Redesigning a minibinder for a DUF892 family protein

The target is a DUF892 family protein from an Actinomycetes bacterium.

Target sequence: MHLAHYLTLLQTAERDLASALRAVAEAHHEEPAVQDTARLTAGWADEHAERLQAFVDRYAPLAPDAPEELHVDLFRGPRTGGLAYLRDLHDLVLQATTCDVSWTLVGQAAKGARDEELTAAVRACDGETGRTLAWLTTLLKTSATQALVVA

Starting minibinder: MKELLKILEESDVRDADEYGSLMIFDDYMAAVMADLAGEGGSERLRLYRRYLKRNAKVFRRIAEKFLRLFEDEDPEAAKALRRIIEEIKKV

Predicted complex (target, then binder):
Amino acid sequence: MHLAHYLTLLQTAERDLASALRAVAEAHHEEPAVQDTARLTAGWADEHAERLQAFVDRYAPLAPDAPEELHVDLFRGPRTGGLAYLRDLHDLVLQATTCDVSWTLVGQAAKGARDEELTAAVRACDGETGRTLAWLTTLLKTSATQALVVA
Amino acid sequence: MKELLKILEESDVRDADEYGSLMIFDDYMAAVMADLAGEGGSERLRLYRRYLKRNAKVFRRIAEKFLRLFEDEDPEAAKALRRIIEEIKKV
């Protein structure tokens, strides 16, 4: 089952998101809306990755050979320069989006596999991922004019 | 203090702009409450001034709604919400 590879992909993406959220908060201490909320949402991403471990273990014996490289680096650390904050937010939005898409795909696969425990885990985590994406998108929108027009 | 996040968690609202605005407002309100208690927050409030000016309508709507909810139930929250409304009037 290729679901085994997607569970690992999602777990890695959640860990990458948590790390990136903390790095962006540290790099932008002058931006108040990204401080404590980034640490809160990074905690959610860590909890999601921990919750996936049981399912990663469950499906690992069913994994075929990997069909191709699935991982894509979406964040290489905080950026510098005049667009640093906007681009860091942009990178975070892409990371949160890939998590959200991956939860949707895993949710469909869980229903098809009749895995009620995985379906419940998706329901629990998808809402928080959606909230993180909404928050980052709002920050991106409210920063755009200053960064792209005024600066 | 986390009352706004609790309301968000209990809501089945799917409007992304509403969720994002509530999360930012909750962070701003926490800074206001810290400042009122003499527990820091003044630098964060100074940094929030630009954001407040740009988002005054949304923040006023949120603040007025939650003031009605907390006015008789939570004096600390009510005090913070009244200060937020007064700061918005200045912008």

All structures and binding effects described here are computed, not measured.

Let's talk about E9→P with Y51→W. The pair is predicted to help binding, and becomes the running best. Binder E9 lies in a loop against target R131, a contact that proline gives up. In the second helix, Y51 only grazes target T138 and T142, whereas the larger tryptophan rests on T142. Binder I24 also gains contact with target A33. Fuller packing may explain the gain, but neither substitution can be credited alone.

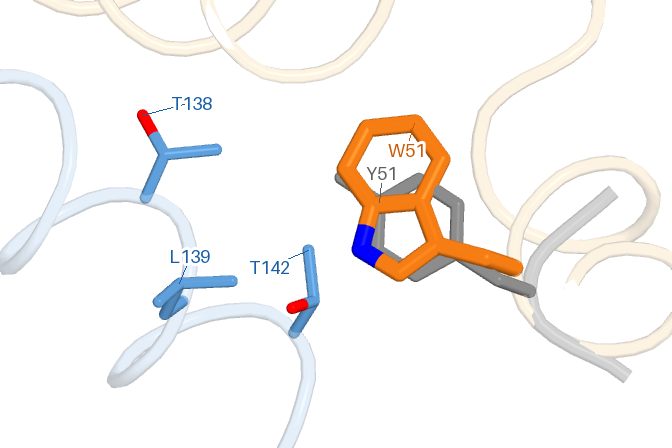
Y51→W near target T138, L139 and T142, with the old side chain in gray, the new one in orange and target residues in blue. Here and below, any dashes link polar atoms that lie close in one sampled model; some don't hold up in repeat predictions, and the text doesn't count them.

Versus the running best, the R44→Q variant is probably about as good a binder, and it is not kept. Arginine, in the binder's second helix, hydrogen bonds to the backbone of target P32. Glutamine keeps that bond and also leans on the proline. This suggests that a neutral hydrogen bond donor can serve here as well as a charged one.

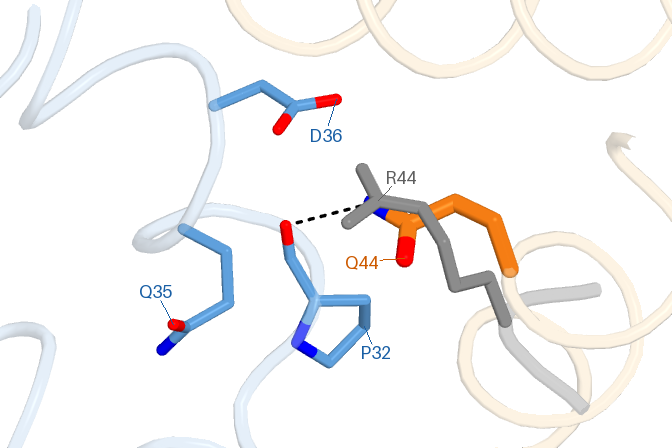
R44→Q beside target P32, Q35 and D36.

Here's the takeaway for A30→S with N55→F: predicted binding deteriorates, and both are dropped. Binder A30, in the first helix, has no lasting target contact, while N55, in the second, brushes target T142. The variant cannot be placed reliably on the target. Serine favors helices less than alanine does, and phenylalanine is much bulkier than asparagine, so either could be responsible.

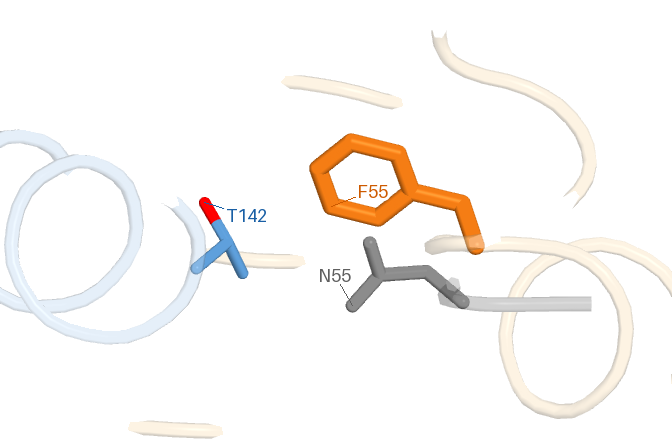
N55→F beside target T142.

One would expect the N55→H variant, compared with the running best, to bind about as tightly. Histidine sits more fully against target T142 than asparagine does, and binder W51 gains contact with target L139. A modest polar ring seems to fit, but the added contact brings no clear predicted benefit, so N55 stays.

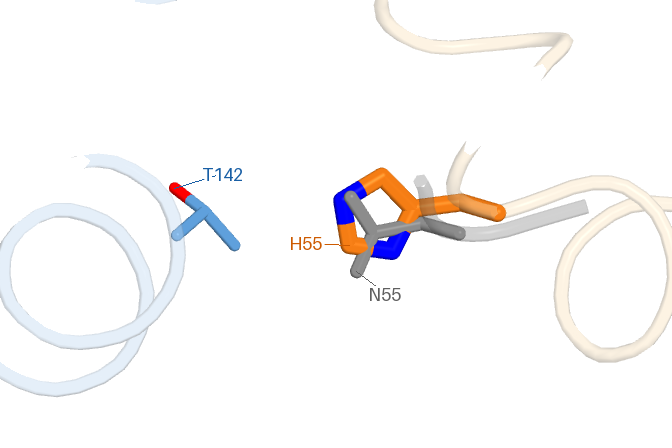
N55→H beside target T142.

Once D27→E and W51→R are made, the predicted interaction is severely undermined, and the pair is discarded. Binder D27, in the first helix, is close to target D36, another negative charge, and glutamate keeps that charge on a longer arm. Arginine replaces the ring lying on target T142 with a flexible, charged chain. Greater repulsion or lost packing could be to blame, but no dependable docking emerges to show which.

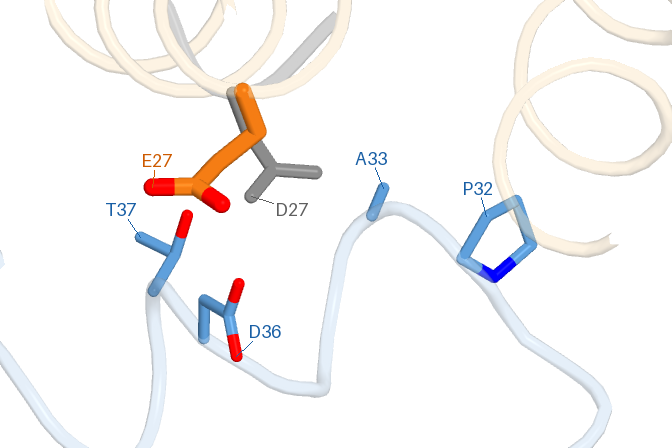
D27→E, laid onto the earlier design's pose, with target P32, A33, D36 and T37.

Binding with A16→M is predicted to hold roughly steady, and the running best is unchanged. Alanine, in the binder's first helix, only skims target A134 and T138. The longer methionine reaches target L133 and A134. These nonpolar partners suit it, but the benefit may be offset by the cost of immobilizing a flexible side chain.

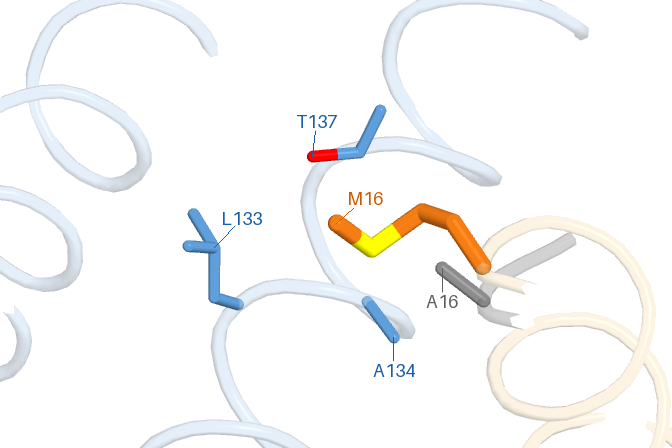
A16→M with target L133, A134 and T137.

Let's talk about I24→Y with Y48→M. The pair is predicted to hurt binding badly, and is set aside. Binder I24 nestles among target A33, W135, T138 and L139, while binder Y48 covers P32 and A33 in a target loop. The variant has no trustworthy bound position. Tyrosine may be too large for the space isoleucine fills, or methionine may be a poor replacement for a flat ring against proline.

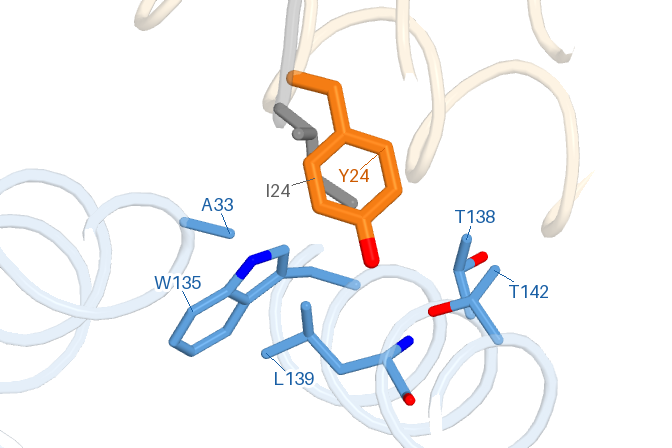
I24→Y among target A33, W135, T138, L139 and T142.

Versus the running best, the L47→F variant is probably a far weaker binder, so leucine stays. L47, in the binder's second helix, fits against target E30 and P32. With phenylalanine, the prediction no longer settles on a convincing complex. This substitution comes alone, so the loss belongs to position 47. Both residues are hydrophobic, which suggests a problem of shape: the target loop may have no room for a rigid ring here.

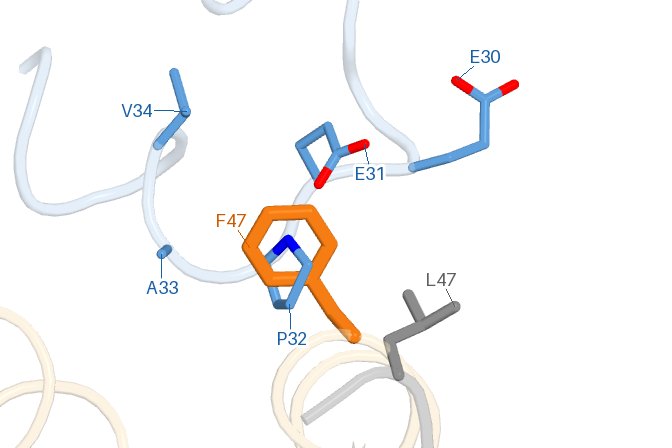
L47→F, laid onto the earlier design's pose, beside target residues E30 through V34.

Here's the takeaway for N55→D: predicted binding deteriorates, and asparagine is retained. Aspartate loses the light touch on target T142, and farther away binder Y19 loses its hydrogen bond to target R131. Aspartate is nearly the same size as asparagine, and histidine is tolerated here, so the negative charge is a plausible cause.

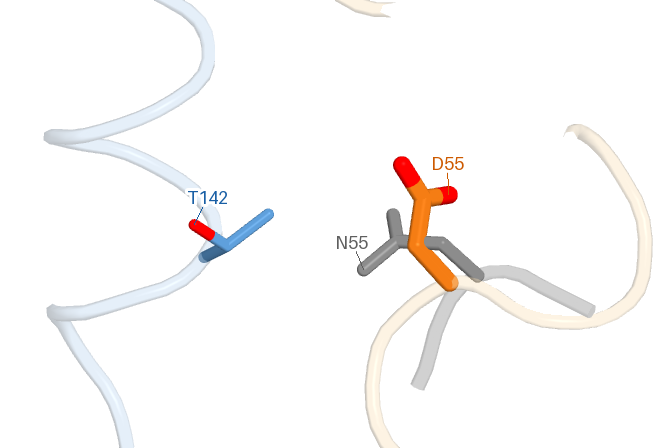
N55→D beside target T142.

One would expect the variant with Y19→W and W51→Y, compared with the running best, to bind more tightly, and it takes over that role. In the binder's first helix, Y19 both lies against target R131 and hydrogen bonds to it. Tryptophan keeps only the packing, though its broad ring is a good general partner for arginine. Position 51 returns to tyrosine and still rests on target T142, while binder I24 loses contact with target A33. The contacts do not clearly explain the gain, but tryptophan is evidently not required at 51.

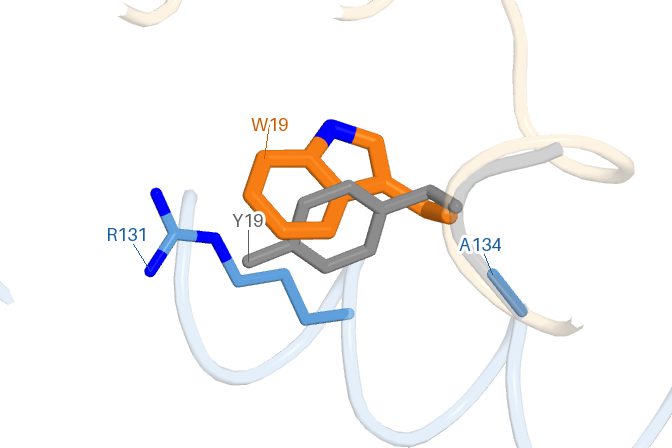
Y19→W with target R131 and A134.

Once V91→I is made, the predicted interaction is about the same as in the running best, which keeps its valine. This is the binder's C-terminal residue, and neither side chain holds a contact with the target. A conservative change in such a place would be expected to matter little.

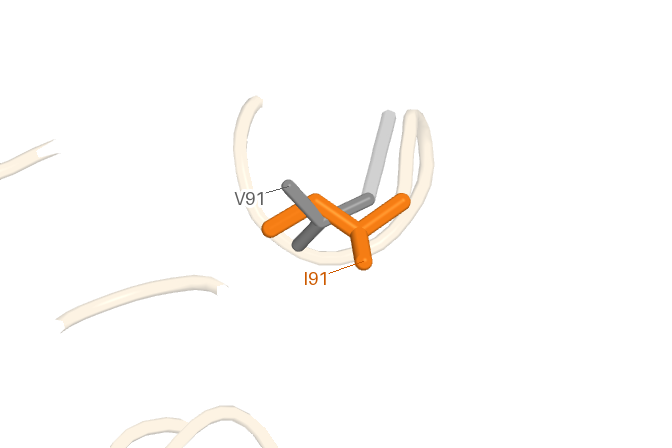
V91→I, with no target residue close enough to draw.

Binding with M23→I and Y48→I is predicted to worsen sharply, and neither is carried forward. Binder M23, in the first helix, lies against target W44, R131 and W135, and binder Y48 covers target P32 and A33. No credible arrangement is found for the variant. Isoleucine is shorter and branches near the backbone, so it may lack methionine's reach and tyrosine's flat face. Both variants that remove Y48 fare very poorly, although each carries another substitution.

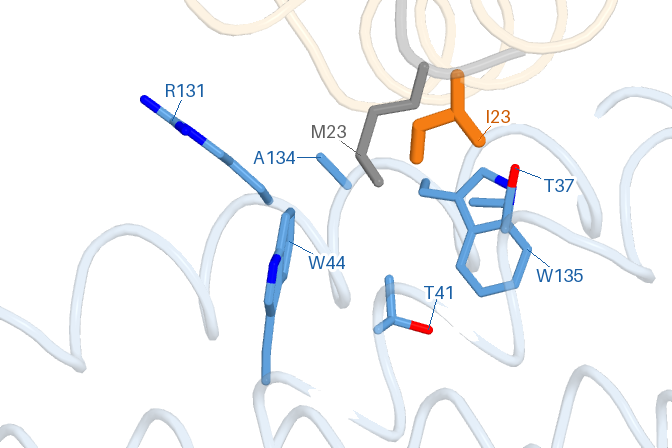
M23→I, laid onto the earlier design's pose, with target T37, T41, W44, R131, A134 and W135.

Let's talk about K2→D. It is predicted to hurt binding, so lysine remains. K2, in the binder's N-terminal loop, is in glancing contact with target D36 and T37. Aspartate instead lies against target L40, and binder R44 loses its hydrogen bond to the backbone of target P32. Reversing the charge near acidic D36 may shift the binder, and leucine offers a carboxylate little in return.

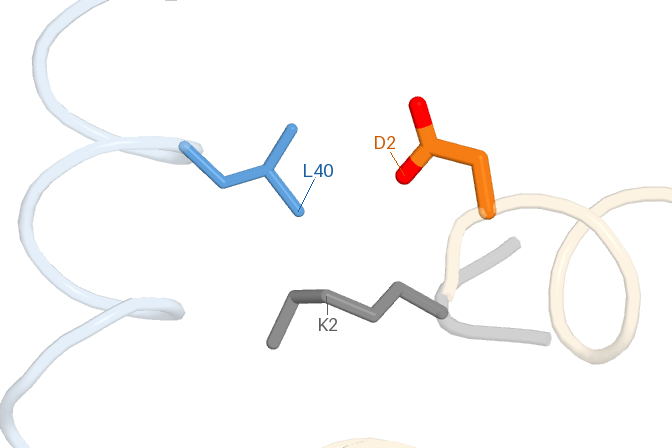
K2→D beside target L40, with the old binder laid onto the new pose.

Versus the running best, the A31→V variant is probably the stronger binder, and it is adopted. Neither residue at this position in the first helix keeps up a target contact. The differences appear elsewhere: binder R44 now presses on target P32, and binder Y51 on target A33 and L139. The effect seems indirect, perhaps because valine adjusts how the binder's helices sit together.

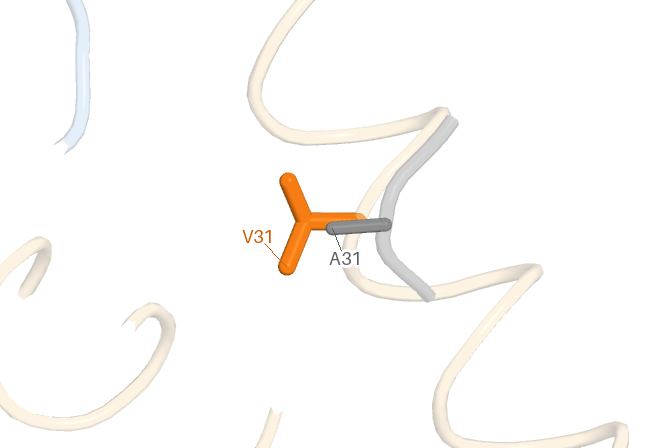
A31→V, with no target residue near enough to show.

Here's the takeaway for L5→I with F25→L: predicted binding improves, and this becomes the running best. In the N-terminal loop, binder L5 only grazes target L40, whereas isoleucine settles on target W44, a good surface for a nonpolar side chain. Position 25, in the first helix, has no persistent target contact either way. Binder I24 picks up contact with target W135, and binder N55 with target T142. Binder Y51 trades its packing on target A33 and L139 for a hydrogen bond to T142. The W44 contact is an appealing explanation, but F25→L could also contribute by reshaping the binder.

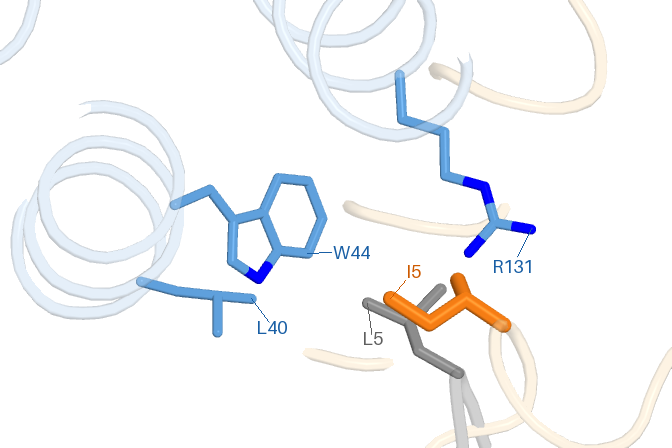
L5→I with target L40, W44 and R131.

One would expect the variant with E3→K and A30→S, compared with the running best, to bind far more weakly, and it is not kept. Neither binder position has a stable target contact before or after, yet the interface shifts. Binder R50 forms a salt bridge with target E31, and binder Y51 hydrogen bonds to E31 and touches target A33. In exchange, Y51 loses its bond to target T142, binder I24 leaves target W135, and binder R44 stops packing on target P32. The new contacts apparently do not repay those losses. A30→S appears in both this and an earlier unfavorable variant, making it a suspect, but it is never tested alone.

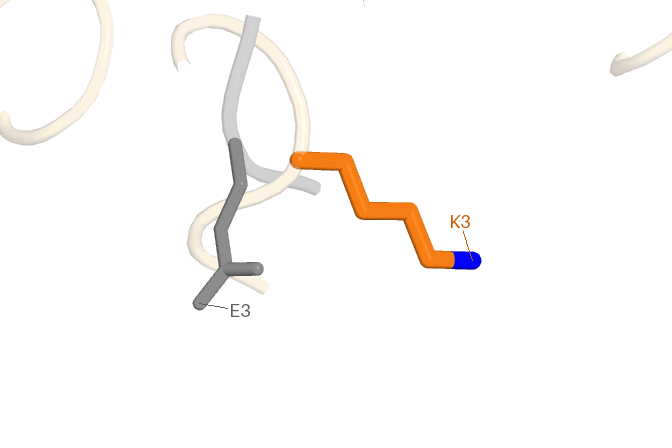
E3→K, with no target residue within drawing range.

The best design overall carries L5→I, E9→P, Y19→W, F25→L and A31→V, with position 51 back at its original tyrosine. Its modelled interface is confident, and it is predicted to bind far better than the starting design.

Final sequence: MKELIKILPESDVRDADEWGSLMILDDYMAVVMADLAGEGGSERLRLYRRYLKRNAKVFRRIAEKFLRLFEDEDPEAAKALRRIIEEIKKV

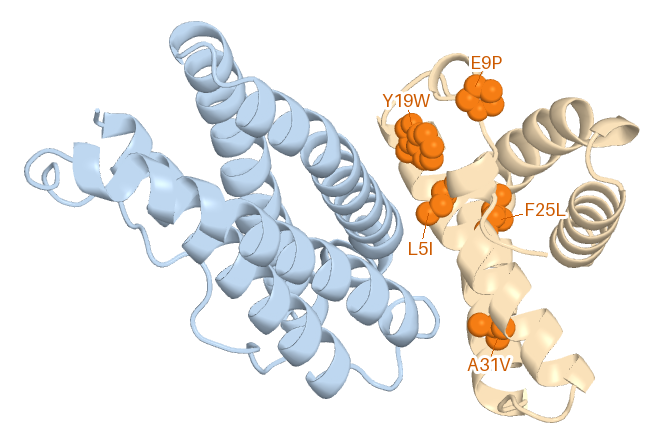
The final complex, with the target in pale blue, the binder in pale orange and side chains that differ from the start as orange spheres.

For this target, the predictions favor well-fitted nonpolar side chains on the helical surface around its W44, R131, W135 and T138. The binder supplies isoleucine at 5, an aromatic ring at 19, a long, flexible methionine at 23 and a compact isoleucine at 24. At the target's P32 and A33, they favor binder leucine at 47, tyrosine at 48 and a hydrogen bond donor at 44. Target T142 is served by an aromatic residue at binder 51 and a neutral polar one at 55. Salt bridges complete the modelled interface, joining binder E10, D17 and R44 to target R131, K141 and D36, respectively. Within the binder, valine at 31 is favored despite making no steady target contact.

The clearest things to avoid, according to the predictions, are phenylalanine at binder 47 and aspartate at 2 or 55. Evidence from paired substitutions also argues, less firmly, against replacing M23, I24 or Y48, lengthening D27 beside target D36, or introducing arginine at 51, phenylalanine at 55, lysine at 3 or serine at 30. Extra contact alone, as at 16 and 55, need not improve predicted binding.